A nanobody against the regulatory chain of aspartate carbamoyltransferase

The target was an archaeal aspartate carbamoyltransferase regulatory chain: MGAEKIRIVKIHDGTVIDHIRAGKALEVLKILGITGEDGNIVTLAMNITSSKIGKKDIVKVEHRFLEVEEVARIALVAPEATINLIEDFKLIKKTRVELPETITDIFRCPNQRCVTNKEREPIHSKYEVVSHTPVKLKCLYCWTIVEEQDIISQFTS

The starting binder was this nanobody: QLQLQESGPGLVKPSETLSLTCTVSGGSKSISKYTWSWIRQPPGKGLEWIGHIYSFLLIAYNPSLENRVTISVDTSKNQFSLKLSSVTAADTAVYYCARTSEFPRSGLDIEYRGQGTLVTVSS

Backbone model:
């Protein structure tokens, strides 16, 4: 029987963000700037049973294709997420995050005095990932801890 | 001039992990602004996109290979790597590393490509 298929509504074209840890779908919508005013069909499913992560959220946006910066922002908020590109009802590309032990160049250290924030010849930023859930990073130059809320604030206006 | 060089074992046993490294040299822009890709050509067949990585964080992959592919980056060495797990004889191919257009819908929009390295999967 197709009980699990009923929970996953197919779209013709657009983006399906799957395996969002339950409770994070609204943060994903904020990153995408989705308010409901743009006319795109948006489907939100929350607290779905997932064999991989226990409980998950799903966001589907019809006729929306993400820029690489949007994908990167989602990856930091929802690191278990899979971002699926759909064209003509076909899955054409799957993108996911792999959190390495260190991260470089992705975002600015929140310590304004860090050597990586110098206006003239800045050193590339570098972080050690010290927690995956929630994501926490340690700057390798000034030792500042970057927490999930700091990461989110850099991606939300 | 941008140069890409593949390295790694040319022979891998079935069920083991294929591991290749691409060394990037000669570029003038930050390598974090480009998409770095792995592509292969099995004997007598066309090119097959394996996957790519952007910003050293985002892995996109061919859905036919999805659970076997790991792509990683070492920025200190200007290298990116492929691991393909649980190989079979069907994974015998010439493997290429490449720079492709940023975040392409097709994985074969190649801007620069290495010379390639043959990897044979055999007992």
């Amino acid at each position: 029987m197709g009980a699990e298929k009923i929970r996953i509504v197919k779209i013709h074209d657009g983006t399906v963000i799957d395996h969002i840890r339950a409770g994070k779908a609204l943060e994903v919508l904020k990153i995408l700037g989705i308010t409901g005013e743009d006319g795109n069909i948006v489907t939100l499913a929350m607290n779905i049973t997932s064999s991989k992560i226990g409980k998950k959220d799903i966001v589907k946006v019809e006729h929306r294709f993400l820029e690489v910066e949007e994908v990167a922002r989602i990856a930091l908020v929802a690191p278990e997420a899979t971002i699926n590109l759909i064209e003509d009802f076909k899955l054409i590309k799957k993108t996911r995050v792999e959190l390495p032990e260190t991260i470089t160049d992705i975002f600015r250290c929140p310590n304004q005095r860090c050597v990586t924030n110098k206006e003239r010849e800045p050193i590339h930023s570098k972080y050690e990932v010290v927690s995956h859930t929630p994501v926490k990073l340690k700057c390798l130059y000034c030792w500042t801890i970057v927490e999930e809320q700091d990461i989110i604030s850099q991606f939300t206006s | 001039q941008l140069q890409l060089q593949e390295s790694g074992p040319g022979l891998v046993k079935p069920s083991e992990t294929l591991s290749l490294t691409c060394t990037v040299s000669g570029g003038s822009k930050s390598i974090s602004k480009y998409t770095w890709s792995w592509i292969r050509q099995p004997p007598g067949k066309g090119l097959e996109w394996i996957g790519h990585i952007y910003s050293f964080l985002l892995i996109a992959y061919n859905p036919s290979l999805e659970n076997r592919v790991t792509i990683s980056v070492d920025t200190s060495k200007n290298q990116f790597s492929l691991k393909l797990s649980s190989v079979t004889a069907a994974d015998t191919a010439v493997y290429y590393c490449a720079r492709t257009s940023e975040f392409p819908r097709s994985g074969l929009d190649i801007e620069y490509r290495g010379q390639g390295t043959l990897v044979t999967v055999s007992s």

Residues are numbered sequentially along each chain, without an antibody scheme. All structures and effects on binding described here were computed, not measured.

The site comprised a target strand around Lys93 to Glu98 and a neighboring helix bearing Val68, Val71 and Ala72. In the binder's second complementarity-determining region (CDR2), Leu57, Ile59 and Tyr61 formed backbone hydrogen bonds with that strand, while Leu58 rested against the helix. In CDR3, Arg105 formed a salt bridge with target Glu87.

The first variant changed binder alanine 60 to asparagine and proline 104 to arginine, and came out far behind the start in the prediction. Ala60 had nestled against target Lys93 and Thr95, and the Pro104 backbone had hydrogen-bonded to that lysine. No reliable complex emerged, so crowding by the larger asparagine was only a possible explanation.

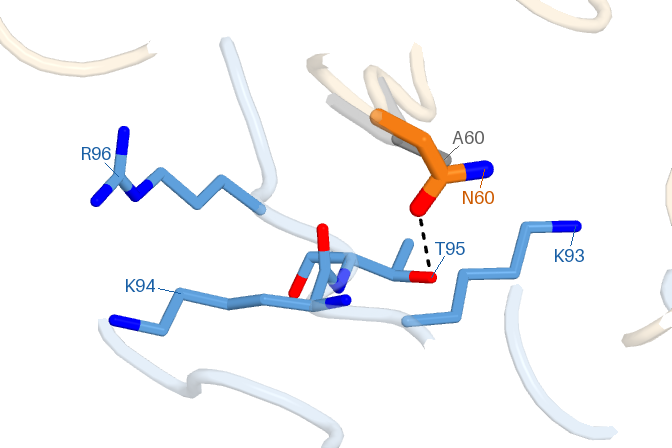
Alanine 60 to asparagine, with the old side chain gray, the new one orange and target Lys93 to Arg96 blue. These views use one predicted model apiece and draw its polar contacts as dashes; only those that persist from model to model count as bonds in the text.

Changing tyrosine 54 to leucine and alanine 60 to glutamine, both in CDR2, sharply decreased predicted affinity. Tyr54 had leaned on target Val68, but this variant could not be placed with confidence. Position 60 had again been enlarged, although losing the aromatic ring may also have mattered.

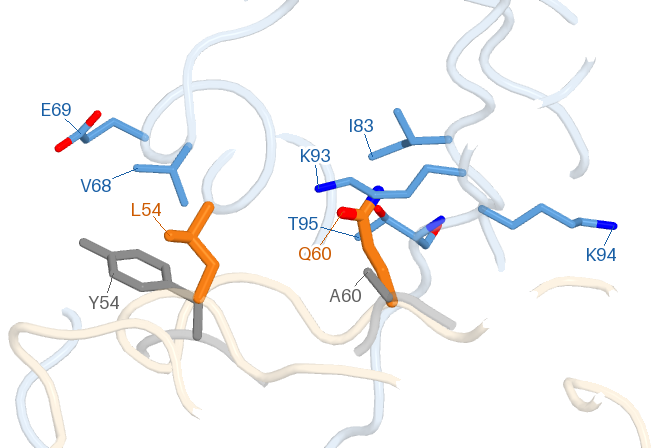
Alanine 60 to glutamine and tyrosine 54 to leucine, overlaid on the earlier pose near target Val68, Lys93 and Thr95.

With phenylalanine 56 changed to glycine and glutamate 102 to serine, the modelled interface improved. Phe56 had only grazed target Pro100, so little packing was sacrificed. Glu102, in CDR3, had touched target Val68 but lay near the negative Glu69, and neutral serine may have relieved that repulsion. This became the best design so far.

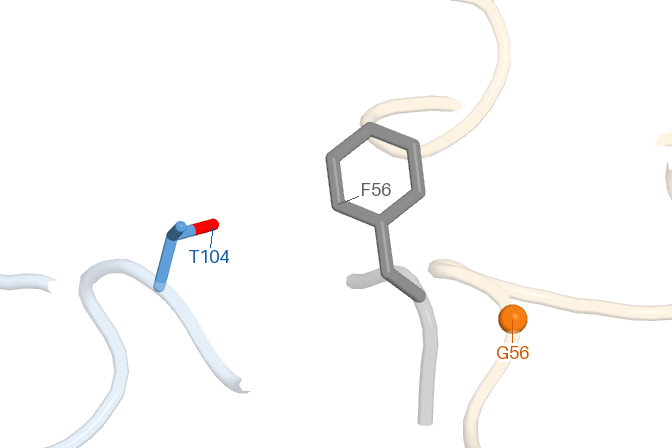
Phenylalanine 56 to glycine, with target Thr104.

Taking that design's glycine 56 to lysine and leucine 57 to asparagine was expected to reduce affinity greatly. Leu57 had lain against target Val97 and Leu99, greasy neighbors poorly suited to a polar amide. Without a dependable pose, neither substitution could be singled out, and both were dropped.

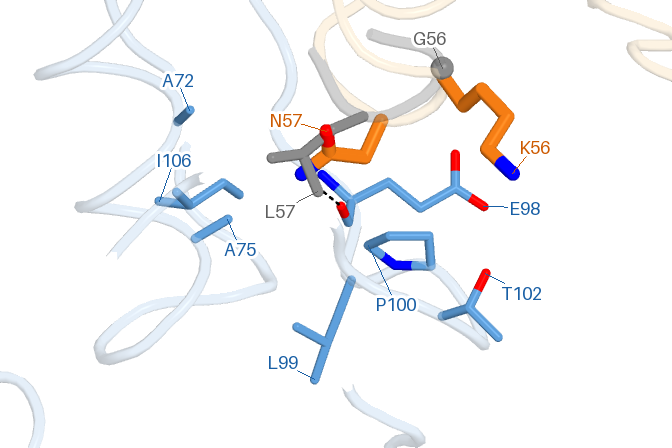
Leucine 57 to asparagine and glycine 56 to lysine, near target Ala72, Leu99 and Pro100.

In CDR3, proline 104 to arginine with arginine 105 to histidine left predicted affinity about the same. Position 105 lost its salt bridge to target Glu87 and its packing against Phe65 and Leu85, while Arg104 reached target Phe65 and paired with Glu67. One charge pair may have compensated for the other. Neither substitution was kept.

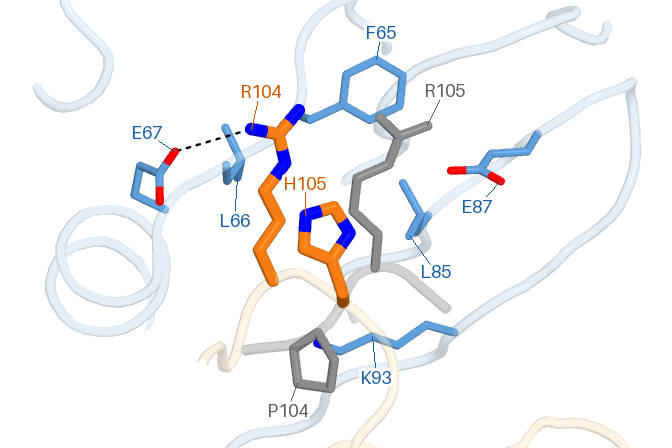
Proline 104 to arginine and arginine 105 to histidine, near target Phe65, Glu67 and Glu87.

A variant changing glycine 56 to aspartate and serine 102 to glutamate came out behind in the prediction and was set aside. Asp56 hardly met the target, while Glu102 regained target Val68 and made a backbone hydrogen bond to Lys93. These contacts did not explain the decline, though added negative charge near target Glu69 and Glu98 might have contributed.

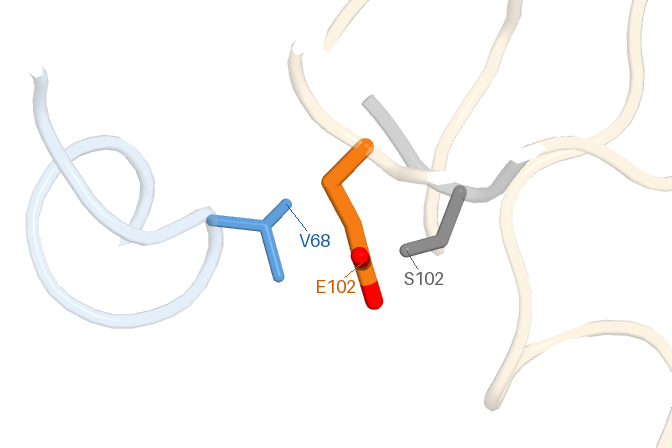
Serine 102 to glutamate, with target Val68.

Isoleucine 59 to threonine, paired with threonine 100 to serine, made little difference to the prediction and was not retained. Thr59 preserved the backbone bond to target Arg96 but stopped packing against Glu98, and binder position 100 had no stable contact in either form. Elsewhere, Tyr61 lost its bond to target Lys94 while Leu57 and Leu58 gained packing, perhaps an even trade.

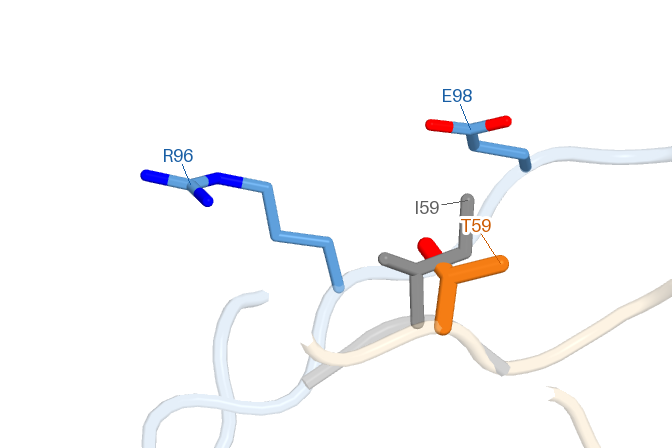
Isoleucine 59 to threonine, with target Arg96 and Glu98.

When glycine 56 went to serine and leucine 57 to phenylalanine, predicted affinity increased. Ser56 stayed at the margin, whereas Phe57 reached a hydrophobic patch of target Ala72, Leu76, Leu99, Ile103 and Ile106, keeping its backbone bond to Glu98. Broader nonpolar burial plausibly helped, as might new CDR1 contacts with target Asp105. Both substitutions were carried forward.

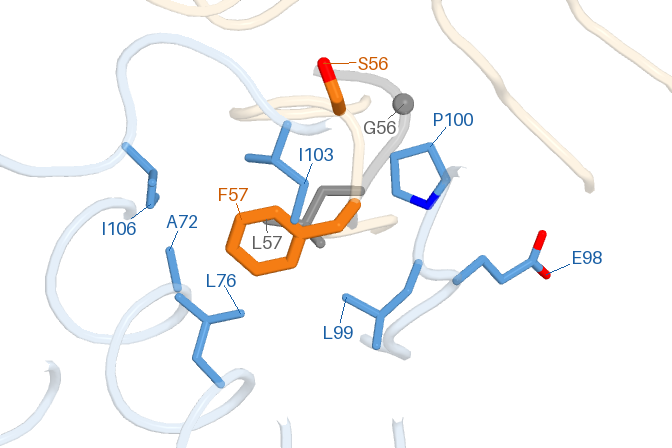
Leucine 57 to phenylalanine and glycine 56 to serine, near target Leu76, Leu99, Ile103 and Ile106.

The next variant changed phenylalanine 57 to leucine and tyrosine 61 to tryptophan, and came out ahead in the prediction, becoming the best design so far. Leu57 covered less of the patch but held target Leu76 and Leu99. Where Tyr61 had packed against target Arg96, the larger indole spread across Lys94, Thr95 and Arg96. That coverage may have driven the gain, although the pairing left the better residue at 57 unresolved.

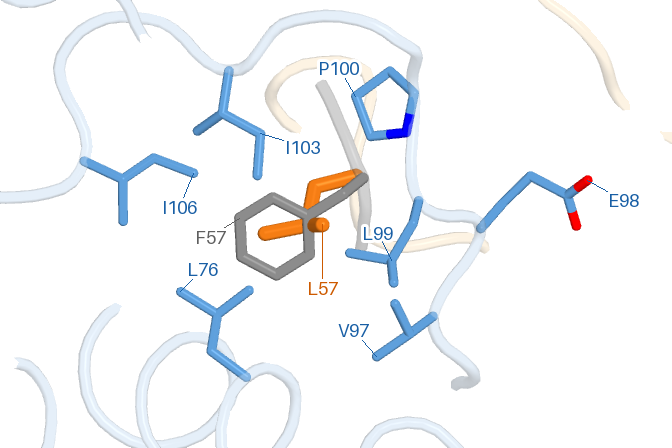
Phenylalanine 57 to leucine, near target Leu76, Leu99, Ile103 and Ile106.

On changing isoleucine 59 to aspartate and proline 104 to tyrosine, the modelled interface deteriorated severely, and the pair was discarded. Asp59 traded packing against target Glu98 for a salt bridge with Arg96, and Tyr104 met target Phe65 and Leu66. These contacts looked favorable, so the cost may have come from placing an acid near Glu98 or from disturbing CDR3, where Phe103 lost target Val71.

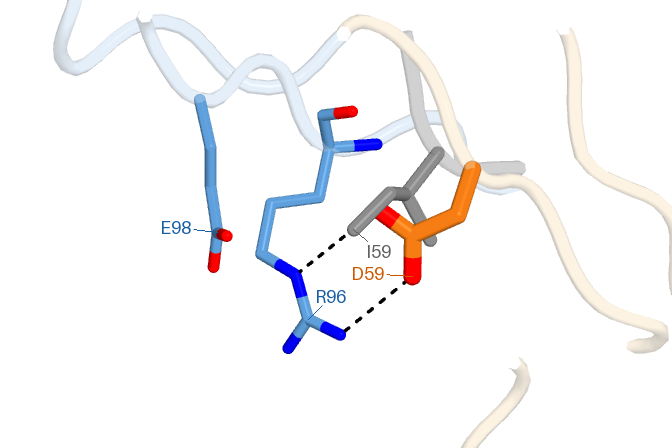
Isoleucine 59 to aspartate, with target Arg96 and Glu98.

Serine 32 to histidine with leucine 58 to tryptophan greatly decreased predicted affinity. His32, in CDR1, settled against target Thr104. Trp58 added target Thr95 and Val97 to leucine's contacts with Val71 and Ala72, but binder Phe103 lost hold of Val71. The indole may have been too bulky between helix and strand, and neither change was kept.

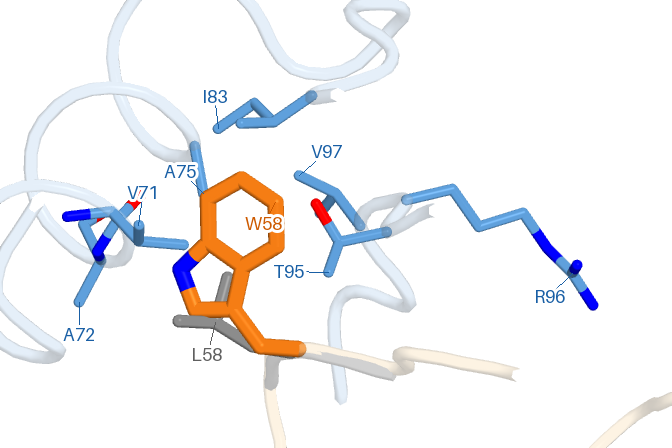
Leucine 58 to tryptophan, near target Val71, Ala72, Thr95 and Val97.

Changing leucine 58 to tyrosine and serine 106 to tryptophan put the variant far behind in the prediction. Tyr58 additionally reached target Val68 and Thr95, and Trp106 lay against target Lys93, where serine had been peripheral. However, Leu57 lost target Leu76 and Ile59 lost target Glu98, suggesting that a ring at 58 displaced its neighbors. The best design so far stood.

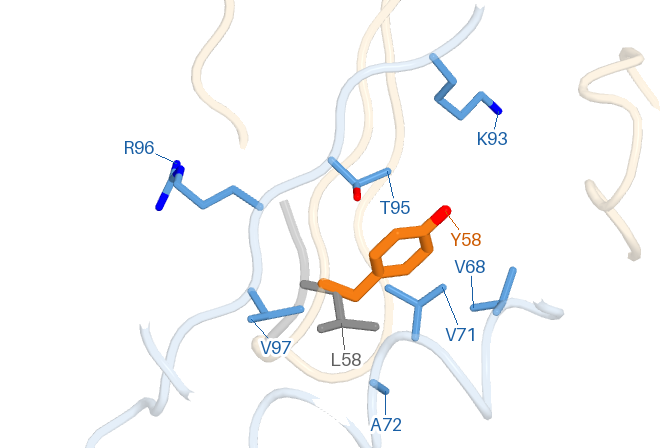
Leucine 58 to tyrosine, near target Val68, Val71, Ala72 and Thr95.

Isoleucine 59 to threonine with serine 101 to arginine was expected to reduce affinity and was not adopted. Thr59 again retained only its backbone bond. Neither residue at 101 engaged the target steadily, but Phe103 came away from target Val68 and Val71, so arginine may have acted indirectly through the shape of CDR3.

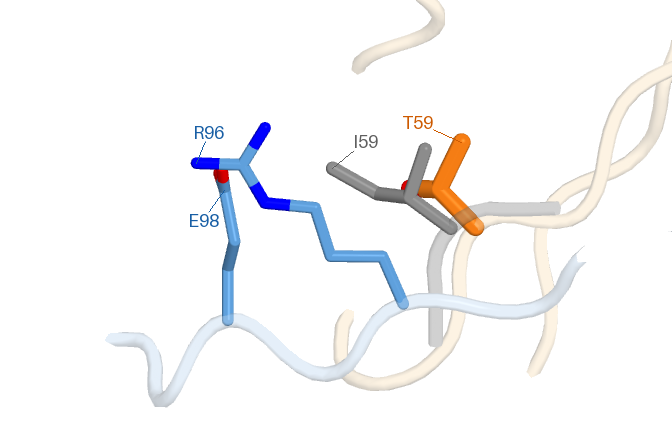
Isoleucine 59 to threonine, beside target Arg96 and Glu98.

With isoleucine 59 changed to valine and arginine 105 to serine, the modelled interface deteriorated. Valine preserved isoleucine's contacts, whereas Ser105 still touched target Phe65 but could not form the salt bridge with Glu87. That loss was a likely cause, though Phe103 also left the target helix. Both substitutions were dropped.

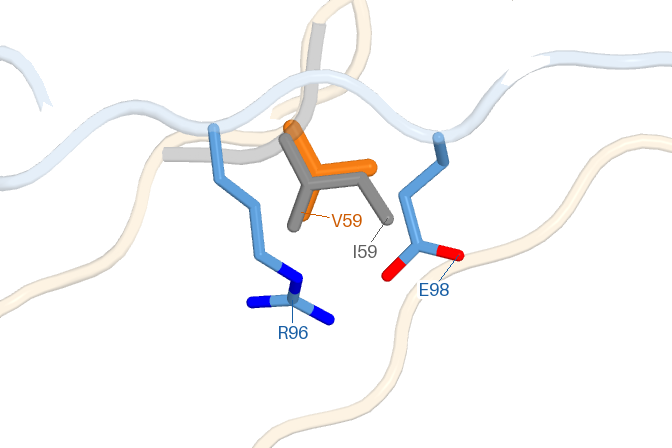
Isoleucine 59 to valine, with target Arg96 and Glu98.

Lysine 33 to histidine and alanine 60 to aspartate together decreased predicted affinity steeply and were rejected. Position 33 lost only a glancing contact with target His124. Asp60 formed a salt bridge with target Lys93, but the binder shifted, breaking the Leu57 backbone bond and parting framework Trp49 from that lysine. A charge pair apparently could not repay the disrupted fit.

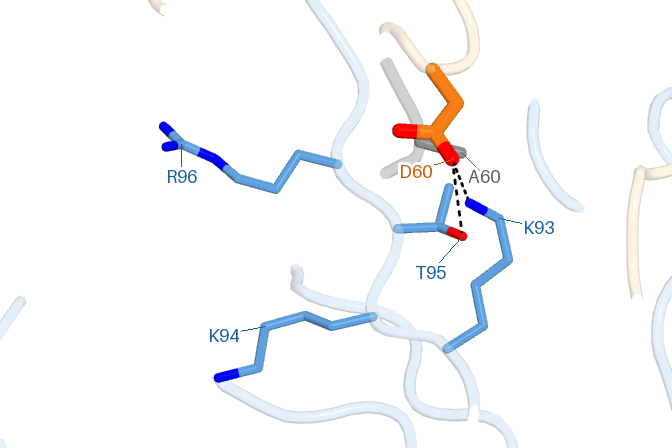
Alanine 60 to aspartate, with target Lys93 to Arg96.

A variant taking alanine 60 to asparagine and tryptophan 61 to tyrosine fell far behind in the prediction and went no further. Both original residues had lain along the target strand, and no trustworthy pose was found without them. Since tyrosine had been accommodated earlier, asparagine was the likelier cause.

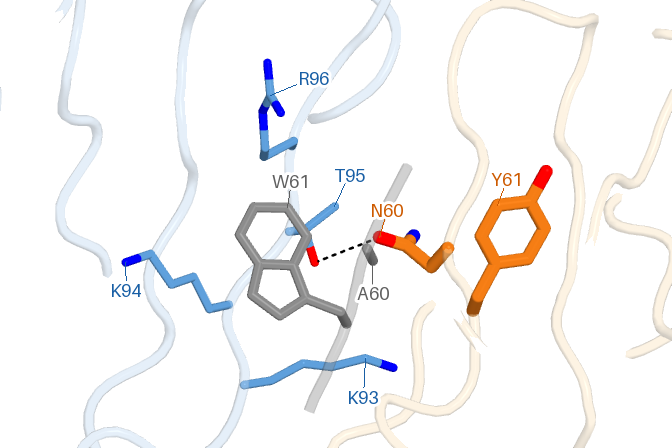
Alanine 60 to asparagine and tryptophan 61 to tyrosine, with target Lys93 to Arg96.

Changing isoleucine 59 to threonine and phenylalanine 103 to serine was expected to enhance affinity, and both were kept. Phe103 had contacted target Val68, Val71, Lys93 and Thr95, whereas serine merely brushed Lys93, so the local contacts did not explain the gain. Thr59 held its backbone bond, and Tyr54, Leu57 and Leu58 gained target Ala72, Ala75 and Val97, respectively, although Leu57 lost Leu76. Removing the ring may have let CDR2 settle more favorably.

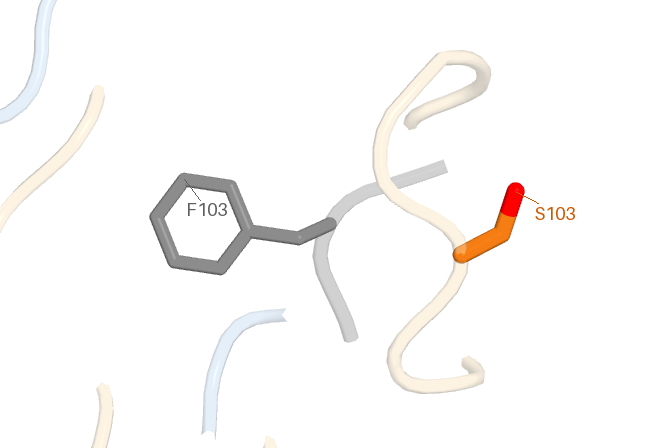
Phenylalanine 103 to serine, with the old binder overlaid on the new pose and no target residue near enough to draw.

That variant was the best overall, far ahead of the start in the prediction: QLQLQESGPGLVKPSETLSLTCTVSGGSKSISKYTWSWIRQPPGKGLEWIGHIYSSLLTAWNPSLENRVTISVDTSKNQFSLKLSSVTAADTAVYYCARTSSSPRSGLDIEYRGQGTLVTVSS

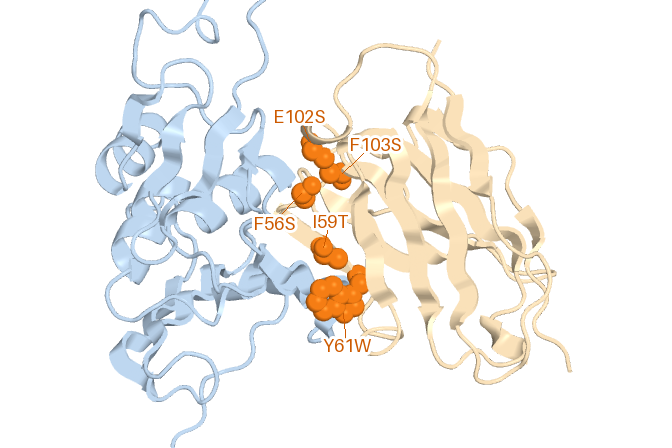
The final complex, with the target pale blue, the binder pale orange and side chains differing from the start as orange spheres.

The final binder carried Ser56, Thr59, Trp61, Ser102 and Ser103 as its substitutions. Overall, the predictions favored a CDR2 paired to the target strand through the backbones of positions 57, 59 and 61. Its preferred side chains were leucine or phenylalanine at 57, leucine at 58, a small alanine at 60 and a broad tryptophan at 61, with isoleucine or threonine acceptable at 59. Tyr54 supported this core on the target helix, framework Trp49 and Pro63 on the strand, and Pro104 and Arg105 near target Phe65, with the arginine supplying a positive charge for Glu87. Small neutral residues appeared to suit binder positions 102 and 103.

The predictions disfavored variants with larger polar residues at 60, aromatic rings at 58, asparagine at 57, or acids at 59 and 102. Because substitutions came in pairs, these individual preferences remained inferences, but extra contacts repeatedly failed to help when the surrounding fit was disturbed.